Mutations in a nanobody modeled against a bacterial archease domain-containing protein

A glutamate that meets the binder's arginines is the most distinctive residue of this site, a face of β-strands on a bacterial archease domain-containing protein. The binder is a nanobody (VHH). All structures and binding outcomes described here are computed, and none has been tested experimentally.

Target sequence: MPYEYLDDIAISDVAFHAWSDSLEGLFVDAADAVVNTMVEDLGTLRDTVHRPISLEAESVEMLLFQFLQEFIFYKDAEQELLRPGGVEISGKDEEYVLCCQARGEKMDPERHNLLVDVKAVTFHRFSVQAVPEGWQATVVLDT

Starting nanobody: DVQLQASGGGSVQAGGSLRLSCVASQNVSSFDAMGWYRQVPGSQRERVALIARTSTFYAGSVEGRFTISRDNAKNSIYLQMNNLKPEDSAVYYCRAFLDDWYWGQGTQVTVSS

Structure prediction before any mutation:
């Protein structure tokens, strides 16, 4: 599994560790972990809404932080549960660009087994690291 | 529907220069990113250069030799390719991101030794 939830957190927080052999894959896995906090089965999400995401940041960490916030933003603003489709990241020297077509649907409590609401991504213990096998991240969500 | 038309390919001797052009069917300032990709037969397409709203990026193999630029008045982006090498020979594709990624048709670049 490309992510796992951590047990050593406060009652109102959820934390996860994500990993991938690529930076783009890490972003997909981390976004899926955010949405999987709120929906028990990601497979119940239909592909009827499309939201393009474009971001620029000065670090991989800030890029991931902004990217994960997009999924929370659309959940709050449009009541949409989205997953990343194809993530492309370009960058070096503190200039990073991300383009992603996020896809999903309006929340449907009758079909989606909704779990915990995610209010925000936090900077608490937030990290992104290159490792020999690829990339890993730790993220704490405010729920 | 987004359409992209790439042109400017051709044959050149090593050390020479070429300039590729990509004309978009709509205002190029409306795209969040545009760029150039290239493909040698039997390989995957590789990103050569990308221009976003505030940032530009180059593949390491072309940095210092190639320059991407935007001309809003002509609805175009360009790739200036200097000091060309035989390994730069490929089909070059223009690409843009708006509500999804869009590809243009390729233009062949051939660099002879």
């Amino acid at each position: 599994m490309p992510y796992e939830y951590l047990d050593d957190i406060a009652i109102s927080d959820v934390a996860f560790h994500a990993w991938s052999d690529s930076l783009e894959g890490l972003f997909v896995d981390a976004a899926d972990a955010v949405v999987n906090t709120m929906v028990e089965d990601l497979g119940t999400l239909r592909d009827t809404v499309h939201r393009p995401i474009s971001l620029e940041a000065e670090s991989v960490e800030m890029l991931l932080f902004q990217f994960l916030q997009e999924f929370i933003f659309y959940k709050d603003a449009e009541q949409e549960l989205l997953r990343p489709g194809g993530v492309e990241i370009s960058g070096k020297d503190e200039e990073y660009v991300l383009c992603c077509q996020a896809r999903g649907e309006k929340m449907d409590p009758e079909r989606h087994n909704l779990l915990v609401d995610v209010k925000a991504v936090t900077f608490h213990r937030f990290s992104v690291q290159a490792v020999p096998e690829g990339w890993q991240a730790t993220v704490v969500l405010d729920t | 529907d987004v359409q992209l038309q790439a042109s400017g390919g051709g044959s050149v001797q090593a050390g020479g220069s070429l300039r590729l052009s990509c004309v978009a069917s709509q205002n190029v300032s409306s795209f969040d990113a545009m760029g150039w990709y290239r493909q040698v037969p039997g390989s995957q397409r590789e990103r050569v250069a990308l221009i976003a709203r505030t940032s530009t990026f180059y593949a390491g193999s072309v940095e210092g030799r190639f320059t991407i630029s935007r001309d809003n008045a002509k609805n175009s982006i360009y790739l200036q390719m200097n000091n060309l090498k035989p390994e730069d020979s490929a089909v070059y594709y223009c690409r843009a991101f708006l509500d999804d990624w869009y590809w243009g048709q390729g233009t062949q670049v051939t660099v002879s030794s």

Numbering is sequential along each chain and follows no antibody scheme. The glutamate is the target's Glu88, paired at the outset with the binder's Arg47 and Arg95. Each candidate carries one mutation in the binder and is compared with the incumbent, the best design up to that point.

Candidate 1. If Phe97 is mutated to His, the binder is predicted to bind far worse. In CDR3, Phe97 lies against the target's Pro52, Cys99 and Cys100, whereas the histidine variant cannot be placed reliably on the target. This largely nonpolar patch probably suits a phenyl ring better than a smaller, polar imidazole.

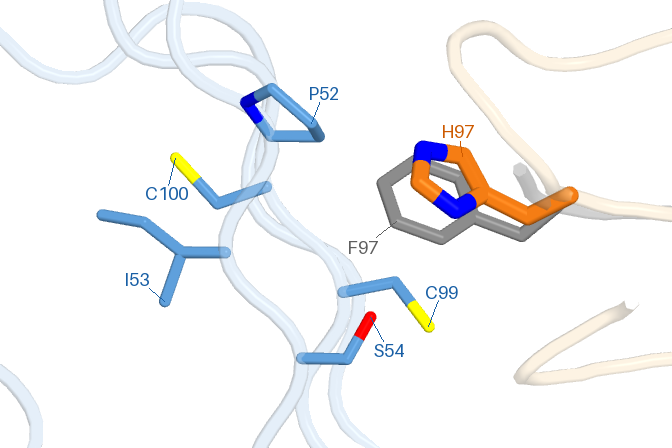
Phe97 to His, overlaid on the earlier pose near the target's Pro52, Cys99 and Cys100, with the old side chain gray, the new one orange and target residues blue. Dashes in these pictures mark polar contacts in a single prediction; the description keeps to bonds found in a majority of the models.

Candidate 2. The expected effect of Tyr58 to Trp on affinity is detrimental. This CDR2 tyrosine has no lasting contact with the target, yet the model loses its well-defined binding mode with tryptophan. The contacts do not explain the result.

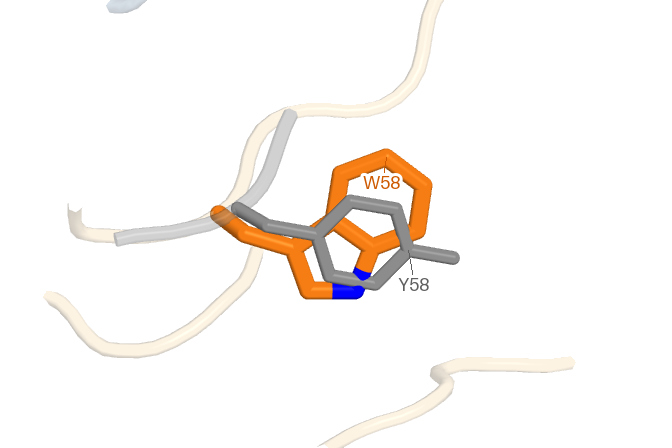
Tyr58 to Trp, with no target residue near enough to be drawn.

Candidate 3. After Asp32 to Glu, the modeled binder holds the target much more loosely than the incumbent does. Asp32, in CDR1, rests against the target's Ser54 and hydrogen-bonds to it, while the variant's placement is uncertain. Glutamate keeps the charge, so its extra methylene may carry the carboxylate past the serine.

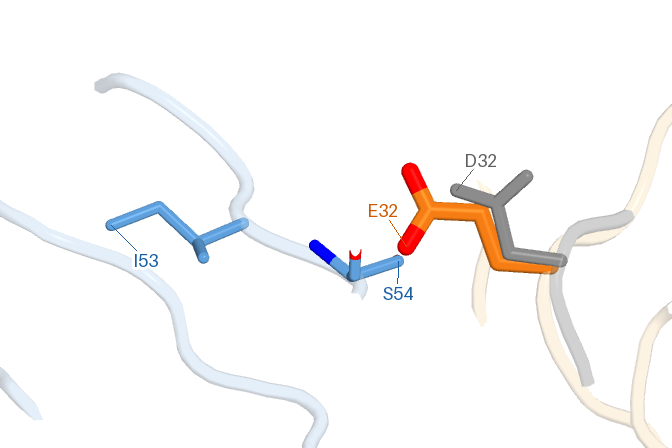
Asp32 to Glu, superposed on the earlier pose beside the target's Ile53 and Ser54.

Candidate 4. The predicted consequence of Ser55 to Trp is greatly weakened binding. This CDR2 serine hydrogen-bonds to the target's Glu56 through both backbone and side chain. Tryptophan removes the hydroxyl and adds a bulky ring, plausibly crowding a close polar contact, and no dependable complex emerges.

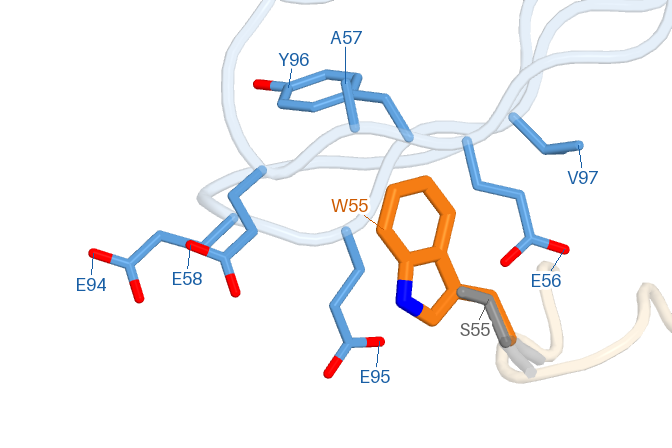
Ser55 to Trp, with the target's Glu56, Glu95 and Val97 among the residues drawn.

Candidate 5. If Asp99 is mutated to Ser, the binder is expected to bind much worse. Asp99, in CDR3, makes a backbone hydrogen bond to the target's Gln101. Serine could in principle do the same, so the contacts leave the variant's unsettled pose unexplained. The aspartate may help to shape the loop.

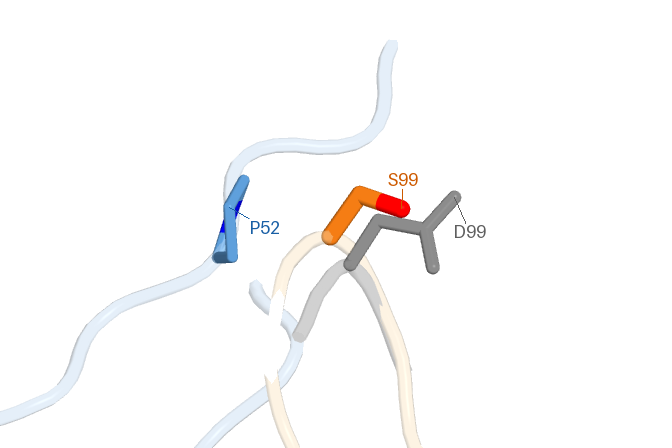
Asp99 to Ser, near the target's Pro52.

Candidate 6. The computed effect of Arg95 to Gln on affinity is unfavorable. This CDR3 arginine forms a salt bridge with the target's Glu88, and the variant has no clear docking position. Glutamine is shorter and neutral, so the loss of charge pairing is a likely cause.

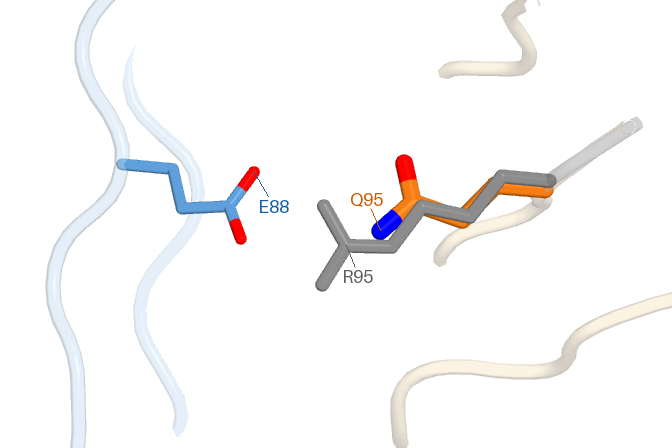
Arg95 to Gln, opposite the target's Glu88.

Candidate 7. After Arg95 to Val, the binder is predicted to grip the target far more loosely than the incumbent. Valine offers the target's Glu88 neither a charge nor a side-chain hydrogen bond, and again no reliable pose results. The drop exceeds that with glutamine, consistent with a need for a long, polar and preferably cationic residue.

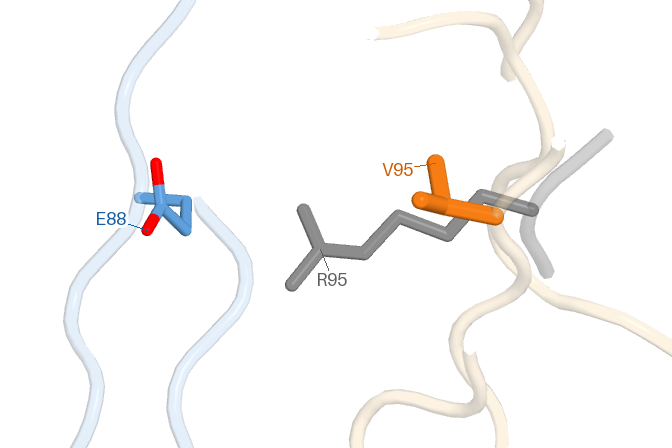
Arg95 to Val, shown with the target's Glu88.

Candidate 8. The modeled consequence of Phe97 to Met is severely weakened binding. The ring's packing against the target's Pro52, Cys99 and Cys100 gives way to an ill-defined complex. Because methionine is also nonpolar, hydrophobicity alone seems insufficient, and the flat, rigid shape of phenylalanine probably matters.

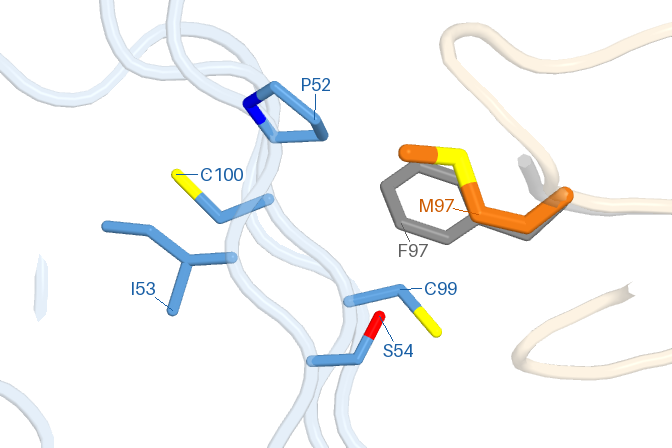
Phe97 to Met, laid onto the earlier pose at the target's Pro52, Cys99 and Cys100.

Candidate 9. If Asp100 is mutated to Lys, the binder is predicted to bind about equally well. Asp100, in CDR3, only grazes the target's Gln101 and Arg103, and lysine finds no steady partner. The binder also docks differently, so the tie does not show that the original arrangement tolerates a charge reversal. The incumbent is retained.

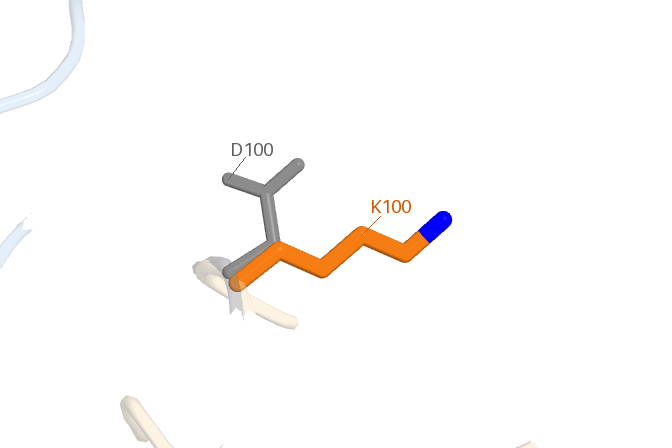
Asp100 to Lys, with the previous binder laid onto the new pose and no target residue close enough to draw.

Candidate 10. Essentially no effect on affinity is expected from Ala52 to Tyr. In CDR2, Ala52 touches the target's Glu56 and Val97. Tyrosine extends this packing to the target's Ser54 and Cys99 and hydrogen-bonds to the backbone of its Leu55. The binder's Ser55 gains a hydrogen bond to the target's Glu95, and the binder's Thr56 and Phe57 engage the target's Lys92. However, the binder's Leu50 leaves the target's Val97, and the backbones of the binder's Arg53 and Thr54 release the target's Glu56. Gains and losses appear to cancel, and the mutation is not kept.

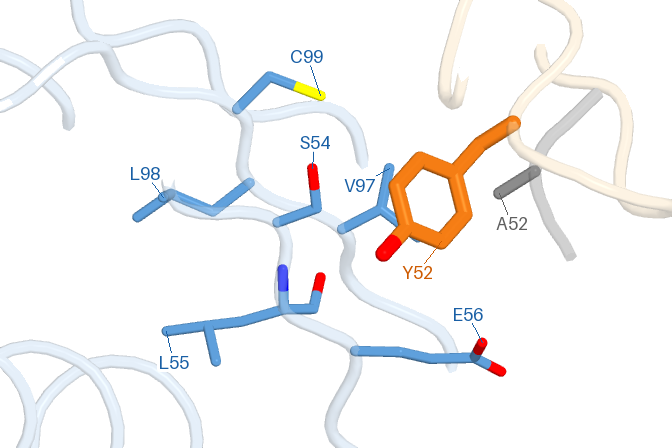
Ala52 to Tyr, among the target's Ser54, Leu55, Glu56, Val97 and Cys99.

Candidate 11. After Phe57 to Val, the binder's computed hold on the target is far looser than the incumbent's. This CDR2 ring lies over the target's Ser90 and Gly91, where the lack of a glycine side chain lets a flat group approach the strand. Short, branched valine probably cannot cover that surface, and the variant's position is poorly determined.

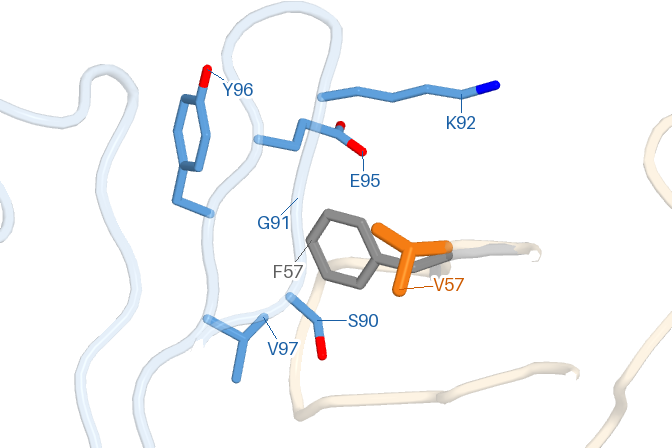
Phe57 to Val, overlaid on the earlier pose by the target's Ser90, Gly91 and Lys92.

Candidate 12. The expected consequence of Phe97 to Tyr is much weaker binding. Although only a hydroxyl is added to the ring that meets the target's Pro52, Cys99 and Cys100, no convincing complex is obtained. Taken with histidine and methionine, this suggests a patch selective for size, shape and nonpolar character together.

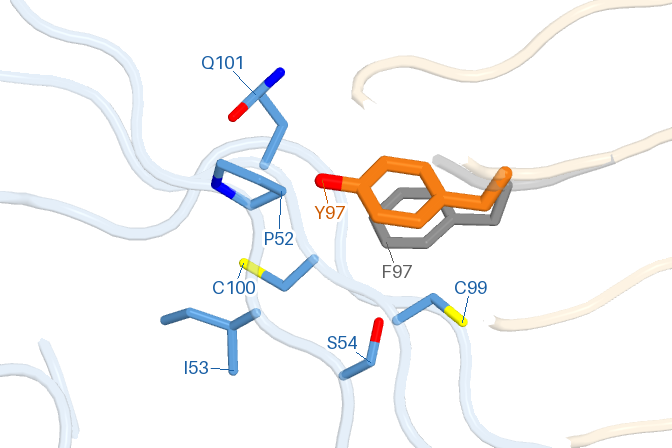
Phe97 to Tyr, superposed on the earlier pose near the target's Pro52, Cys99, Cys100 and Gln101.

Candidate 13. If Asp100 is mutated to Glu, the binder is predicted to bind far worse. Aspartate's marginal contact with the target's Gln101 and Arg103 is replaced by an uncertain pose. Glutamate preserves the charge, while lysine reversed it without a predicted penalty, so neither charge nor the contacts account for this result.

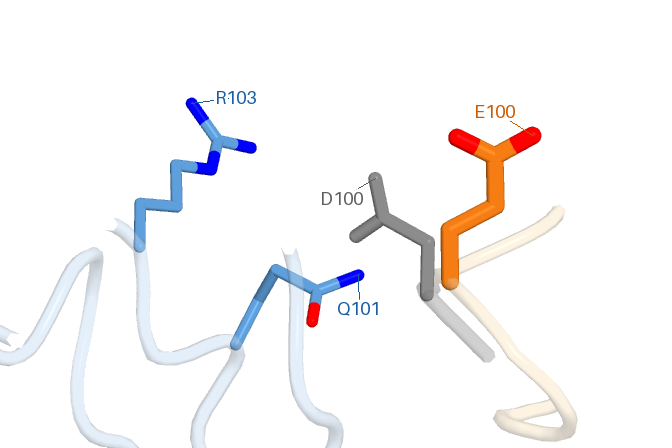
Asp100 to Glu, laid onto the earlier pose beside the target's Gln101 and Arg103.

Candidate 14. The modeled effect of Leu50 to Phe on affinity is strongly detrimental. Leu50, in CDR2, sits against the target's Val97, and the variant does not settle into a definite binding mode. A phenyl ring may fit poorly in this particular arrangement of the loop, although the contacts do not establish why.

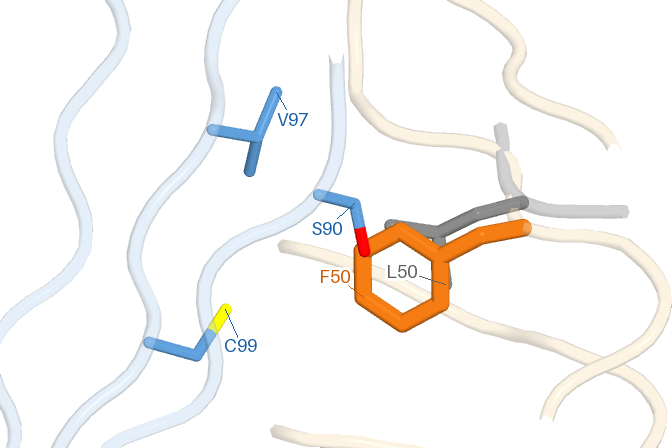
Leu50 to Phe, facing the target's Ser90, Val97 and Cys99.

Candidate 15. After Ala52 to Phe, the binder is predicted to hold the target more tightly than the incumbent does. Like tyrosine, the ring adds the target's Ser54 and Cys99 to alanine's contacts with Glu56 and Val97. The binder's Ser55 again reaches the target's Glu95, and the binder's Thr56 and Phe57 reach the target's Lys92. The binder loses the packing of its Arg47 and Leu50 on the target's Ser90 and Val97, respectively, and the backbone bond from its Arg53 to the target's Glu56. Unlike with tyrosine, the backbone bond from the binder's Thr54 is not lost. Phenylalanine may thus fill the space without the cost of accommodating a hydroxyl. This candidate becomes the incumbent.

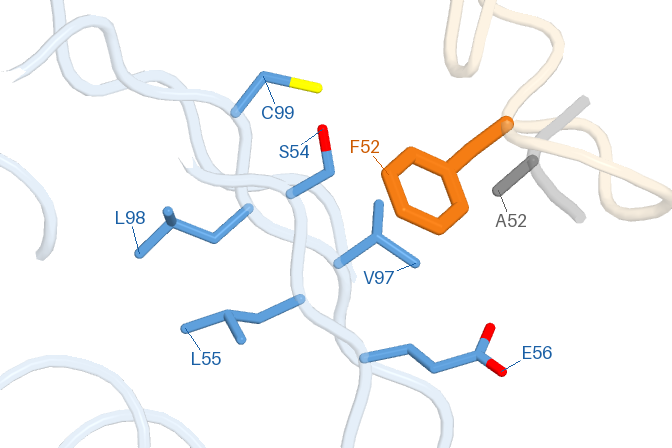
Ala52 to Phe, among the target's Ser54, Glu56, Val97 and Cys99.

Candidate 16. The computed consequence of Thr56 to Tyr is sharply weakened binding. In the new incumbent, this CDR2 threonine hydrogen-bonds through its backbone to the target's Lys92, whereas the variant lacks a trustworthy pose. Tyrosine has the same backbone groups, so any harm is presumably indirect, perhaps through a change in loop conformation.

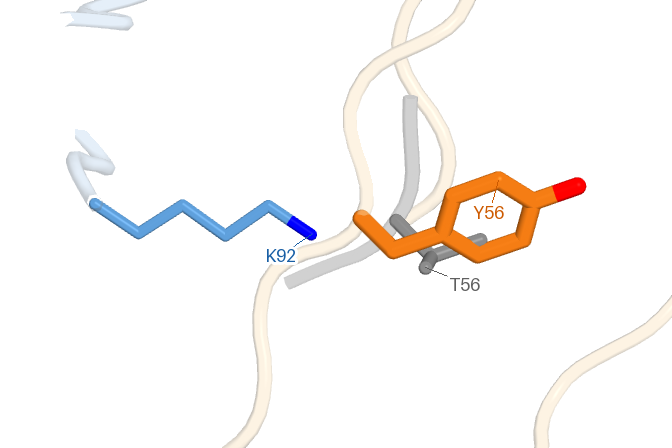
Thr56 to Tyr, overlaid on the earlier pose next to the target's Lys92.

Candidate 17. If Leu50 is mutated to Trp, the binder is predicted to bind far better. With Phe52 in the binder, Leu50 only brushes the target's Ser90. Tryptophan spreads across the target's Glu88, Ser90, Val97 and Cys99 and hydrogen-bonds to Ser90, while the binder's Trp101 gains contact with the target's Gly86. The indole probably fills vacant space and supplies a donor that leucine and phenylalanine both lack. Phenylalanine was tried only alongside Ala52, however, so ring chemistry and background cannot be separated. The mutation is kept.

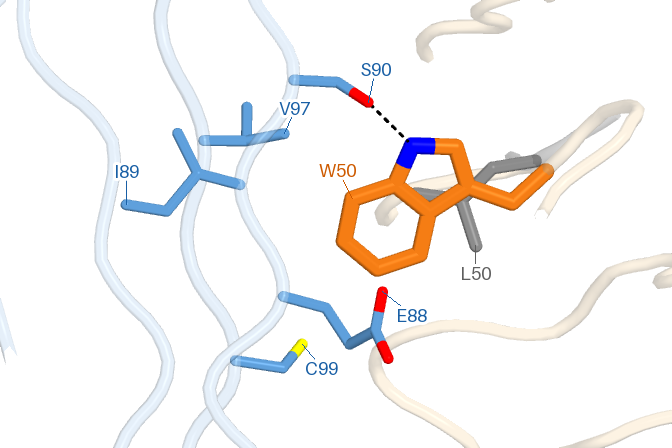
Leu50 to Trp, against the target's Glu88, Ser90, Val97 and Cys99.

The best design overall is candidate 17, which combines Ala52 to Phe with Leu50 to Trp. Its interface is modeled with confidence, and its predicted binding is far better than that of the starting nanobody.

Final nanobody: DVQLQASGGGSVQAGGSLRLSCVASQNVSSFDAMGWYRQVPGSQRERVAWIFRTSTFYAGSVEGRFTISRDNAKNSIYLQMNNLKPEDSAVYYCRAFLDDWYWGQGTQVTVSS

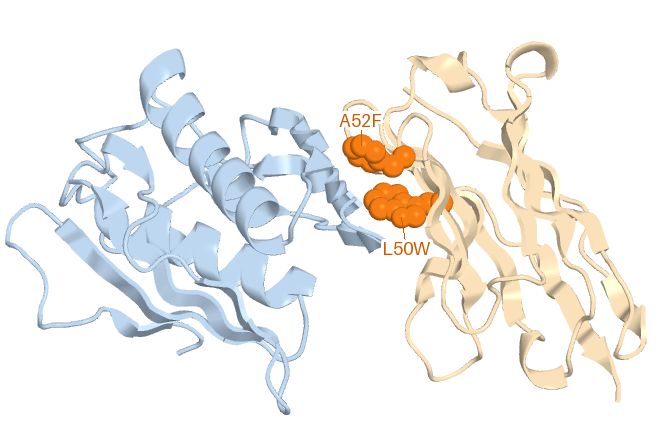
The whole final complex, with the target pale blue, the binder pale orange and the side chains that differ from the start as orange spheres.

The predictions favor aromatic cover over the target's strands. The binder's Trp50 and Phe52 share the surface around the target's Val97 and Cys99, with Trp50 also hydrogen-bonding to the target's Ser90. The binder's Phe57 covers the target's Ser90 to Lys92, and the binder's Phe97 occupies the patch at the target's Pro52, Cys99 and Cys100. Phenylalanine is preferred to tyrosine at binder positions 52 and 97.

Around these rings, the models favor matched polar partners. The target's Glu88 pairs with the binder's Arg47 and Arg95 and contacts its Tyr37 and Trp101. The target's Ser54 and Glu95 suit the short side chains of the binder's Asp32 and Ser55, respectively. In the final model, the binder's Arg53 forms a salt bridge with the target's Glu56, as does the binder's Asp100 with the target's Arg103.

Within the binder, the predictions argue against neutralizing Arg95, lengthening Asp32 or Asp100, exchanging Asp99 for serine, shrinking Phe57, replacing Phe97, or enlarging positions 55, 56 and 58 with bulky rings. Phenylalanine at position 50 is also disfavored, at least alongside Ala52.